Mutations in a minibinder against a DUF1491 domain-containing protein

Target, a DUF1491 domain-containing protein from Hyphomonadaceae (possibly a single domain of it): MPTQIWVEALIRRAQLAGAAGFVVHAGDAARGDVVIKVADLSGGARVYVPRTGMDGCRRFAALDAQGVGPDEASADDYFNRARQRDADVWLVEIEDPQGRHFLTEPVEP

Starting design, a minibinder of 94 residues: SLENLSEEELLEAVMEILDLSEEEAEKVAEIAKEFYSALAKAKSEENKEIVRKNFVKIREILVKAAKEKPPEIMQKGLGILRQIRFKVRNILNQ

Co-folded model of the target and the binder:
Amino acid sequence: MPTQIWVEALIRRAQLAGAAGFVVHAGDAARGDVVIKVADLSGGARVYVPRTGMDGCRRFAALDAQGVGPDEASADDYFNRARQRDADVWLVEIEDPQGRHFLTEPVEP
Amino acid sequence: SLENLSEEELLEAVMEILDLSEEEAEKVAEIAKEFYSALAKAKSEENKEIVRKNFVKIREILVKAAKEKPPEIMQKGLGILRQIRFKVRNILNQ
Repeated sequence: MPTQIWVEALIRRAQLAGAAGFVVHAGDAARGDVVIKVADLSGGARVYVPRTGMDGCRRFAALDAQGVGPDEASADDYFNRARQRDADVWLVEIEDPQGRHFLTEPVEP
Repeated sequence: SLENLSEEELLEAVMEILDLSEEEAEKVAEIAKEFYSALAKAKSEENKEIVRKNFVKIREILVKAAKEKPPEIMQKGLGILRQIRFKVRNILNQ
């Protein structure tokens, strides 16, 4: 699935649930990597990045253990660094008071 | 540009873009009175919480209205709400 289509589907799922999604930076439409920020509208945020599972299938991991979050400023700092390192990256923000990410891939425990 | 608008101007803009019913607009206006009053006094954690709670209430009404609009209008309305959130965040973090 092209990255642009995957991002559009994520944002649509968020919208259907009463959340909002935004493309903060558009990357390479076909093969761009993705970084997902979820802002909870109470000053908190989490960042999710893709991982390759042992089965070769895509998973996501929250970056809590790397000190990204729980404050929104640290998540924004990560977004800026990711953009600087990879012009092809997609930076996507979900806004949801419940802090839901709407990812359909497994999220690491 | 929208970046130069106040929170109040942005709220008026999103309500206009989403073409709210009179009932929806009245509901937002009532919550907005409390929201702006608390925002002006947002040094205490109590008032900051009142601001956050009322913003979520306003957002709930506007997101519901936005879902009934064409995709371009919906996304524009949600974008203006995001701008309001950023302005509020900056005020609350001072």

Nothing was measured at the bench; all structures and effects on binding were computed predictions.

The site on the target had a largely uncharged part, made of Q15, L16, G18, A20, G21 and F22, and a loop carrying L41 and S42. It also had an acidic part, where E93 and E95 on a strand and E72 and D76 on a helix lay near the basic K37.

The binder faced this surface with helices 3 and 4. On helix 3, R52 lay against target S42, and R59 rested on target L41 while hydrogen bonding to the backbone of target E95. Further along, V63 met target G18 and K67 hydrogen bonded to the backbone of target L16. On helix 4, M74 touched target Q15, Q75 hydrogen bonded to target Q15 and the G21 backbone, and L78 covered target A20 and F22. The binder's R82, R85 and R89 formed salt bridges with the acidic part. Each variant was made from, and compared with, the best design up to that point, called the working design.

The model estimated that V56I, on binder helix 3, boosted binding. The valine had only grazed target P97, whereas the isoleucine sat against both P97 and L41. Isoleucine keeps the branched shape of valine and adds one carbon, which was probably enough to close a gap between these nonpolar surfaces. V56I was carried into the working design.

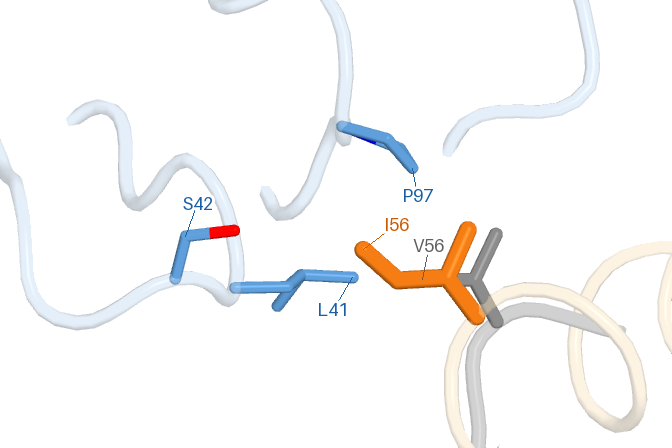
Binder V56I beside target L41, S42 and P97, with the old side chain in gray, the new one in orange and the target's residues in blue. Only one of the repeated predictions is pictured each time, with dashes for its possible hydrogen bonds; the text follows the consensus of the predictions, so the two can differ.

I56W was flagged as probably binding far more loosely than the working design. The tryptophan kept the contact with target P97 but gave up L41. Along the same helix, binder R52 left target S42, binder V63 left target G18, and binder R59 exchanged its hydrogen bond to the backbone of target E95 for a salt bridge with that residue. These scattered changes suggested that the bulky ring had disturbed the seating of helix 3. I56 stayed.

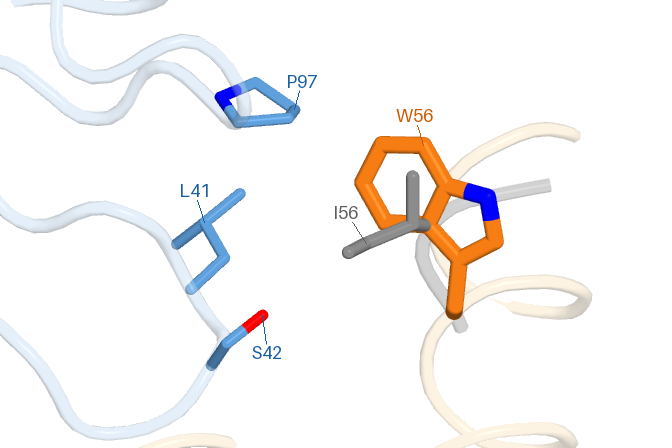
Binder I56W, shown with target L41, S42 and P97.

With R52Q, on helix 3, affinity for the target was expected to decrease. The arginine had lain against target S42, which the shorter glutamine hardly reached, and binder I56 lost its contact with target P97. Although glutamine is a reasonable polar partner for serine, it seemed to give this end of the helix too little support against the target loop. The mutation was dropped.

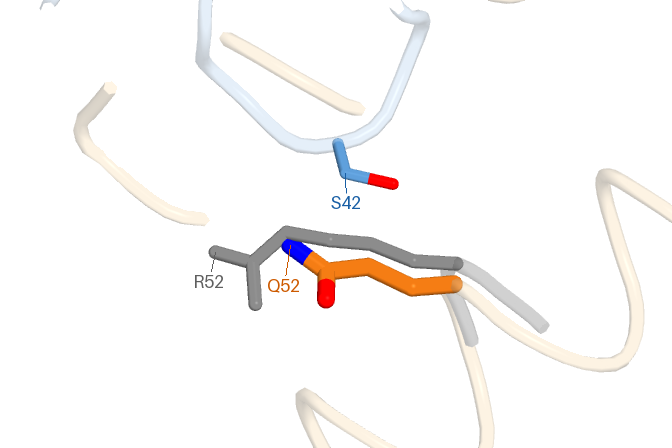
Binder R52Q next to target S42.

What happened to predicted binding with R89N, on helix 4, was that it fell sharply. The arginine had rested on target E72 and formed salt bridges with E72 and D76, despite the like charge of target K37 nearby. Asparagine is short and neutral and could not have made those bridges. However, the variant could not be placed reliably on the target, so it was unclear whether their loss caused the fall. The working design kept R89.

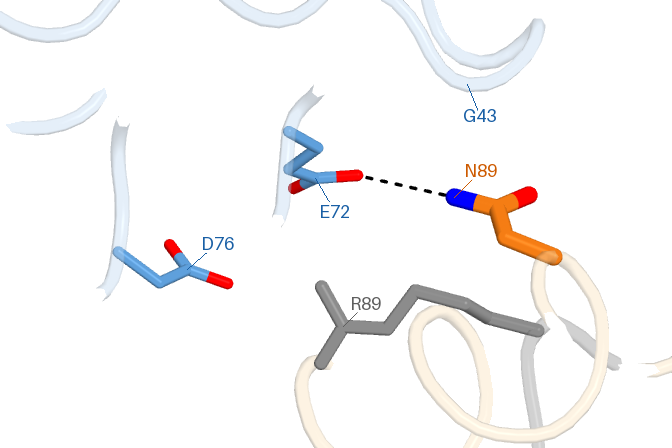
Binder R89N, shown with target G43, E72 and D76.

For R85Y, one turn earlier on helix 4, computed binding held about steady against the working design. The arginine had lain across target L41 and E95 and paired its charge with E72, E93 and E95, at the price of sitting near target K37. The tyrosine leaned on target L41 and E72 and hydrogen bonded to E72. Ring packing, the hydrogen bond and relief from charge repulsion may together have offset the missing salt bridges. With no clear gain, the mutation was not adopted.

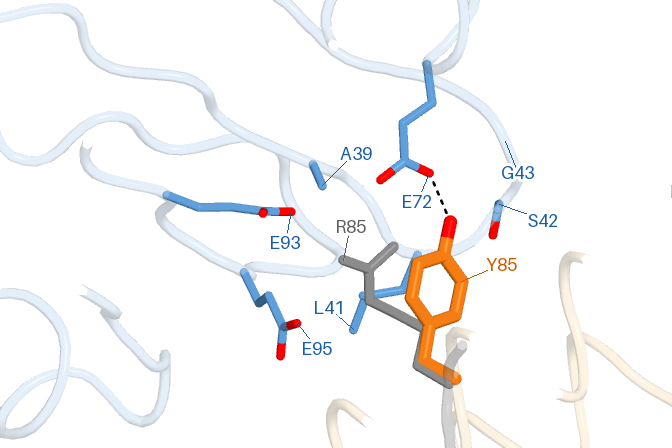
Binder R85Y among target residues including L41, E72, E93 and E95.

Once R85K was introduced, the design became a much weaker binder in the prediction. No dependable bound arrangement emerged, so the lysine's contacts were unknown. Since lysine retains the positive charge, charge alone appeared insufficient here. Arginine's flat guanidinium group donates hydrogen bonds in several directions, and a compact amine may have been unable to span target E72, E93 and E95 in the same way. R85 was retained.

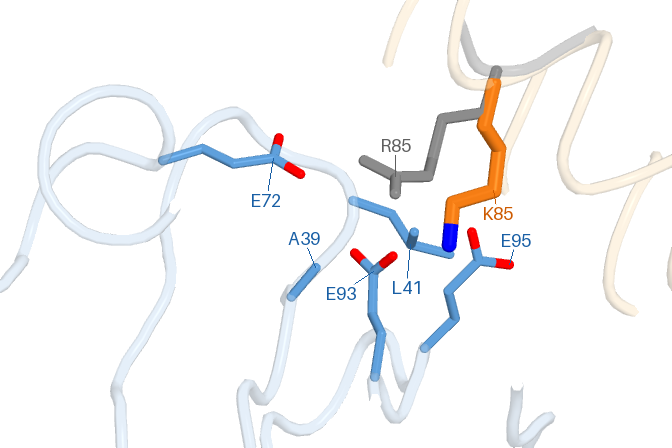
Binder R85K near target L41, E72, E93 and E95, with the variant laid onto the earlier design's pose.

By the model's estimate, R59K on helix 3 greatly diminished binding. The arginine had rested on target L41 and hydrogen bonded to the backbone of target E95, while the lysine variant had no position on the target that could be trusted. One possible reading was that this spot needed a broad, flat group able both to pack and to donate a hydrogen bond, which lysine's slender chain lacks. The variant was set aside.

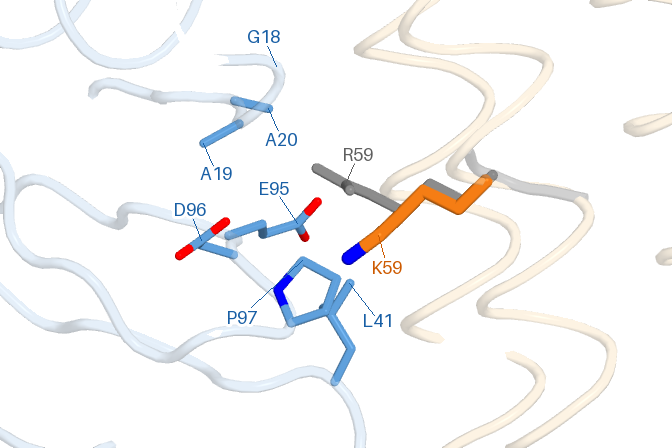
Binder R59K superimposed on the earlier design's pose, with target residues including A19, L41, E95 and P97.

R85I came out as likely to bind far more loosely than the working design. The isoleucine only brushed target L41, the arginine's salt bridges with target E72, E93 and E95 were gone, and the binder sat differently on the target. A short, branched hydrocarbon has nothing to offer a cluster of carboxylates, which may have been why the original arrangement did not survive. The mutation was not kept.

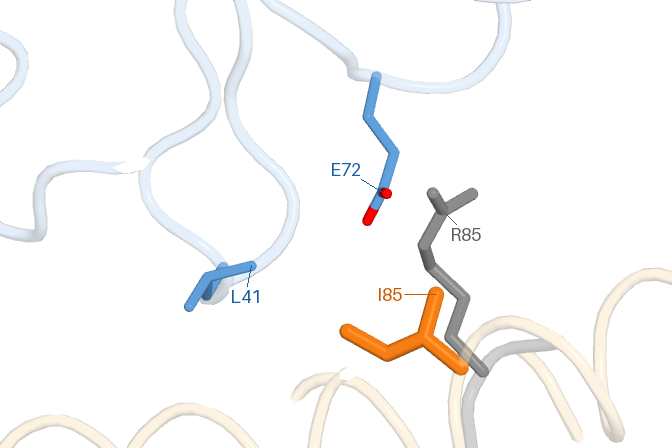
Binder R85I near target L41 and E72, with the old binder laid onto the new pose.

In the case of R52M, affinity was predicted to decrease. The methionine gave up the arginine's contact with target S42 and made only a glancing one with L41. Helix 3 also lost the contacts of I56 with target P97 and V63 with target G18, along with the hydrogen bond from R59 to the target E95 backbone. As with glutamine, slipping off S42 went with losses further along the helix, suggesting that this contact steadied the others. The working design was unchanged.

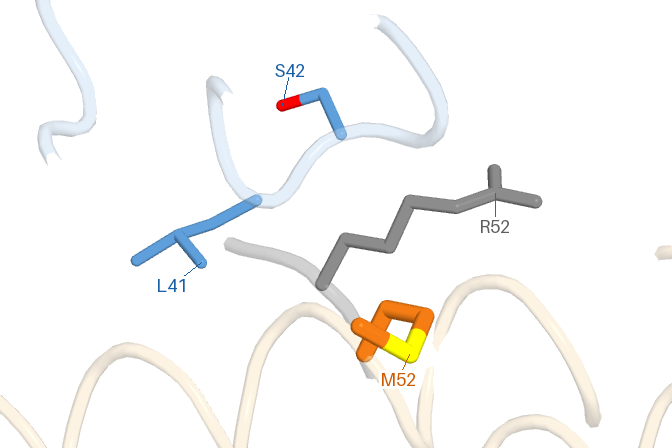
Binder R52M beside target L41 and S42.

With R52H, modelled binding went up. The histidine sat against target S42 as the arginine had, and the only change noted elsewhere was the loss of a salt bridge that binder R82 had been making with target E95. The contacts therefore did not explain the gain, though a compact polar ring may have fitted the loop at less cost in flexibility than a long arginine. R52H joined V56I in the working design.

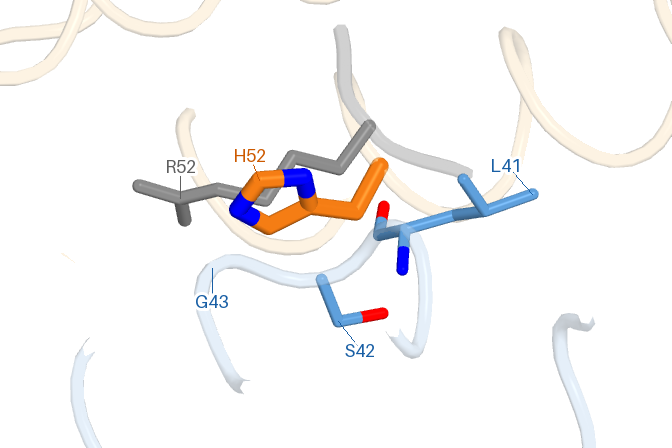
Binder R52H, shown with target L41, S42 and G43.

For L78V, on helix 4, predicted binding deteriorated badly against the working design. The leucine had covered target A20 and F22, but the valine reached only F22. Binder Q75 lost its hydrogen bonds to target Q15 and the G21 backbone, and a new salt bridge from binder R59 to target E95 did not make up the difference. Valine was probably too short to fill this hydrophobic patch, and it is also less favorable in a helix than leucine. L78 stayed.

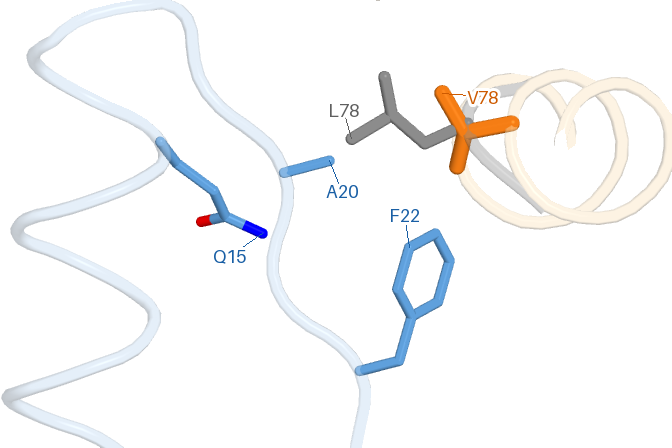
Binder L78V beside target Q15, A20 and F22.

Once M74R was introduced on helix 4, the design was predicted to bind neither appreciably tighter nor weaker. By this stage the methionine only skimmed target Q15, and the arginine did no more. The position seemed to lie at the rim of the interface, where a nonpolar or a charged side chain made little difference. The working design kept M74.

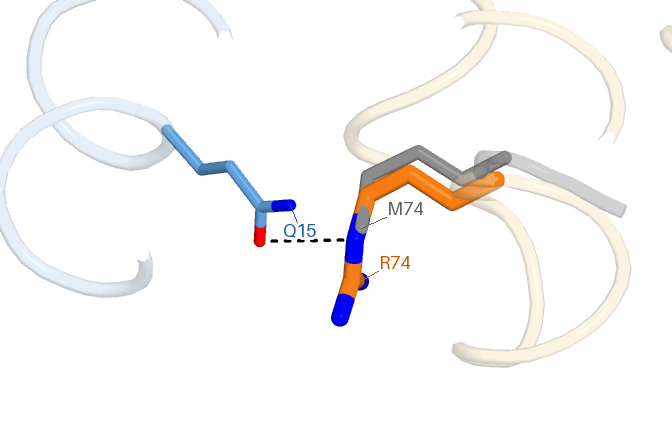
Binder M74R next to target Q15.

The model estimated that R85H cut binding severely. It could not settle on a placement for the variant, leaving no new contacts to inspect. Histidine is much shorter than arginine and mostly uncharged at neutral pH, so it plausibly could not rest on target L41 and still engage the glutamates. The mutation was discarded.

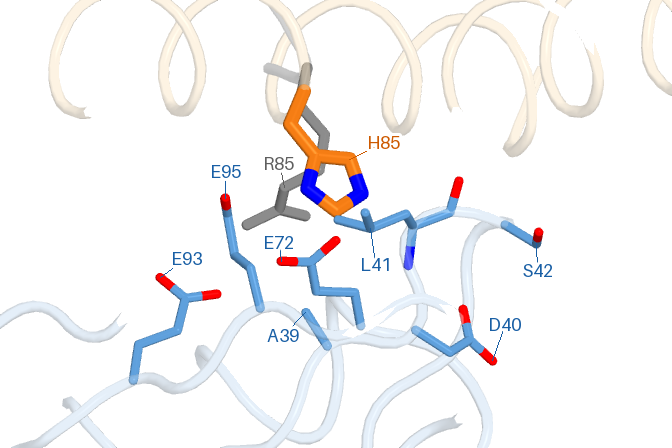
Binder R85H laid onto the earlier design's pose, with target residues including L41, E72, E93 and E95.

R59W was flagged as probably binding more tightly than the working design. The tryptophan kept the arginine's contact with target L41, spread onto A19, E95 and P97, and also hydrogen bonded to E95. Its indole offers a wide nonpolar face together with an NH donor, a combination that seemed to suit this spot better than a positive charge. That apparently outweighed the loss of binder V63's contact with target G18 and of the hydrogen bonds from binder K67 and Q75 to the target backbone at L16 and G21. R59W was carried forward with R52H+V56I.

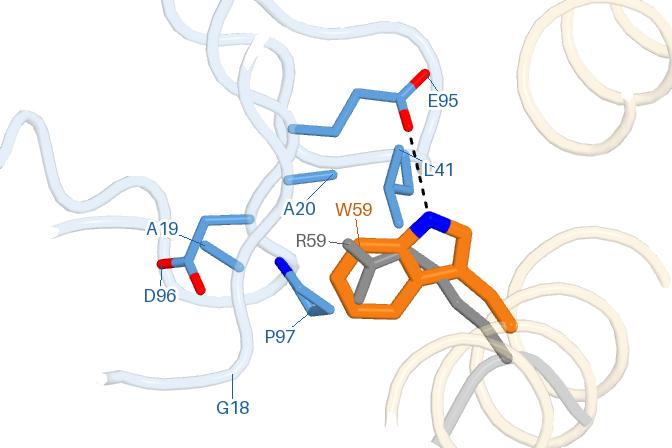
Binder R59W among target residues including A19, L41, E95 and P97.

With R85F, affinity was expected to decrease steeply. The variant had no reliable bound structure to set against the arginine's contacts. Phenylalanine is tyrosine without the hydroxyl, so the result hinted that the hydrogen bond to target E72 had made a ring tolerable among the acidic residues. The comparison was imperfect, because tyrosine had been tried before R52H+R59W. R85 remained in place.

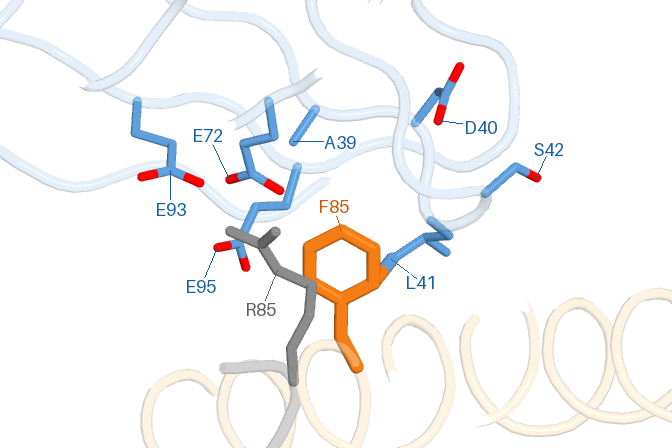
Binder R85F, shown with target residues including L41, E72, E93 and E95.

What R82M, on helix 4, did to computed binding was to lower it greatly. The methionine still lay on target F22 but could not replace the arginine's salt bridge with target E93. Binder K67 gained a contact with target Q15 and a hydrogen bond to the A19 backbone, without rescuing the variant. The position appeared to need the charged tip of arginine as well as its packing. R82 was retained.

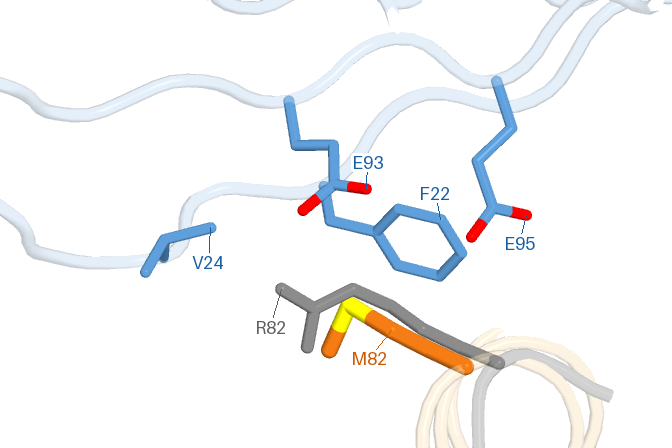
Binder R82M beside target F22, V24, E93 and E95.

For R89H, predicted binding held roughly level with the working design. The arginine's salt bridges with target E72 and D76 disappeared, and the histidine made no consistent contact with the target. Those bridges thus seemed dispensable, at least in this design. The contacts did not explain why asparagine had fared so much worse, although it had been tried before R52H+R59W and tends to be a poor helix former. The mutation was not taken up.

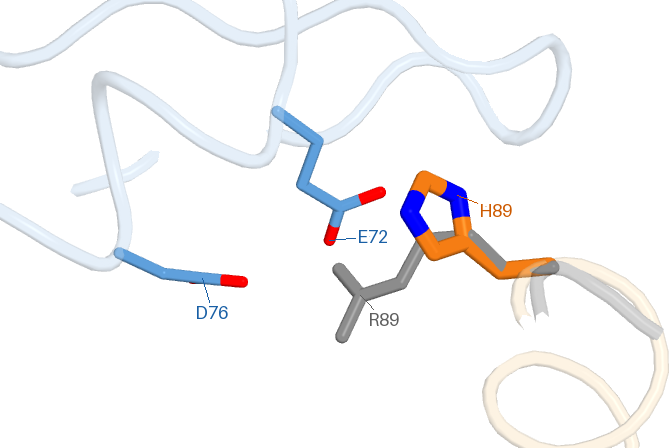
Binder R89H next to target E72 and D76.

Once R85Y was introduced into the design carrying R52H+V56I+R59W, the result was a weaker binder in the prediction. As before, the tyrosine traded the arginine's salt bridges for contacts with target L41 and E72 and a hydrogen bond to E72. This time binder F55 came against target L41, and binder H52 lost a hydrogen bond it had been making to the backbone of target S42. That loss may have been why a previously neutral mutation now carried a cost. R85 stayed.

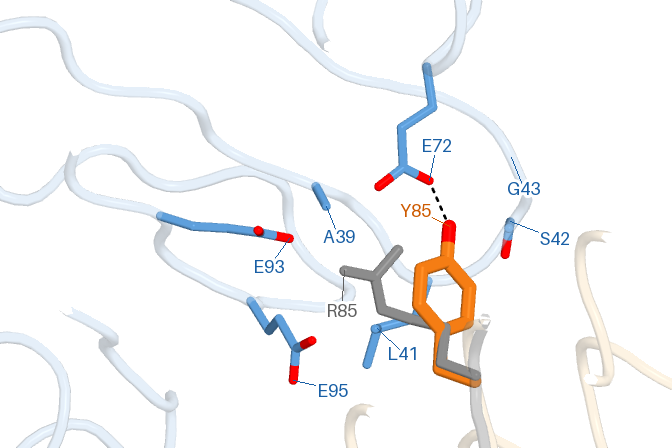
Binder R85Y, shown with target residues including L41, S42, E72 and E95.

The best design overall was R52H+V56I+R59W, which was predicted to bind far better than the starting design and had a confidently modelled interface.

Final sequence: SLENLSEEELLEAVMEILDLSEEEAEKVAEIAKEFYSALAKAKSEENKEIVHKNFIKIWEILVKAAKEKPPEIMQKGLGILRQIRFKVRNILNQ

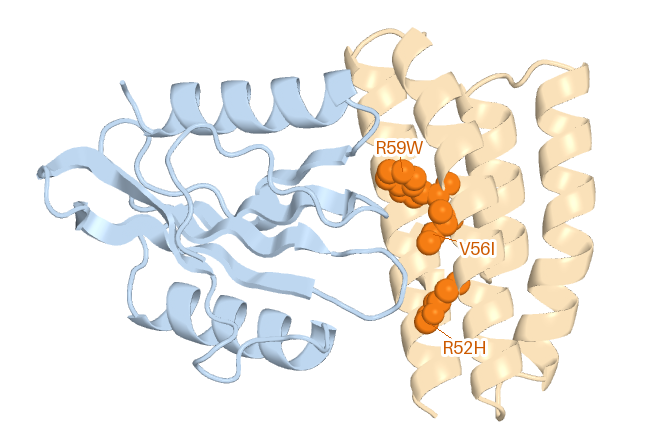
The whole final complex, with the target in pale blue, the binder in pale orange and the side chains that differ from the start as orange spheres.

On binder helix 3, the predictions favored a close fit around target L41, S42 and P97. Position 52 needed to stay against target S42, with histidine preferred to arginine, and glutamine and methionine falling short. Position 56 called for a medium hydrophobic side chain, isoleucine doing better than the smaller valine and far better than tryptophan. Position 59 did suit tryptophan, which combined broad packing with a hydrogen bond to target E95.

On binder helix 4, the predictions favored keeping leucine at 78 over target A20 and F22, arginine at 82 against target F22 and E93, and arginine at 85 among target E72, E93 and E95. Tyrosine was the only substitute tried at 85 that ever matched arginine, and it did so only in an earlier design. Binder position 74 tolerated arginine, and position 89 tolerated histidine although asparagine had fared poorly. The changes to avoid, by these predictions, were shortening binder L78, removing the charge at 82, placing short or purely nonpolar side chains at 85, and treating lysine as a stand-in for arginine at 59 or 85.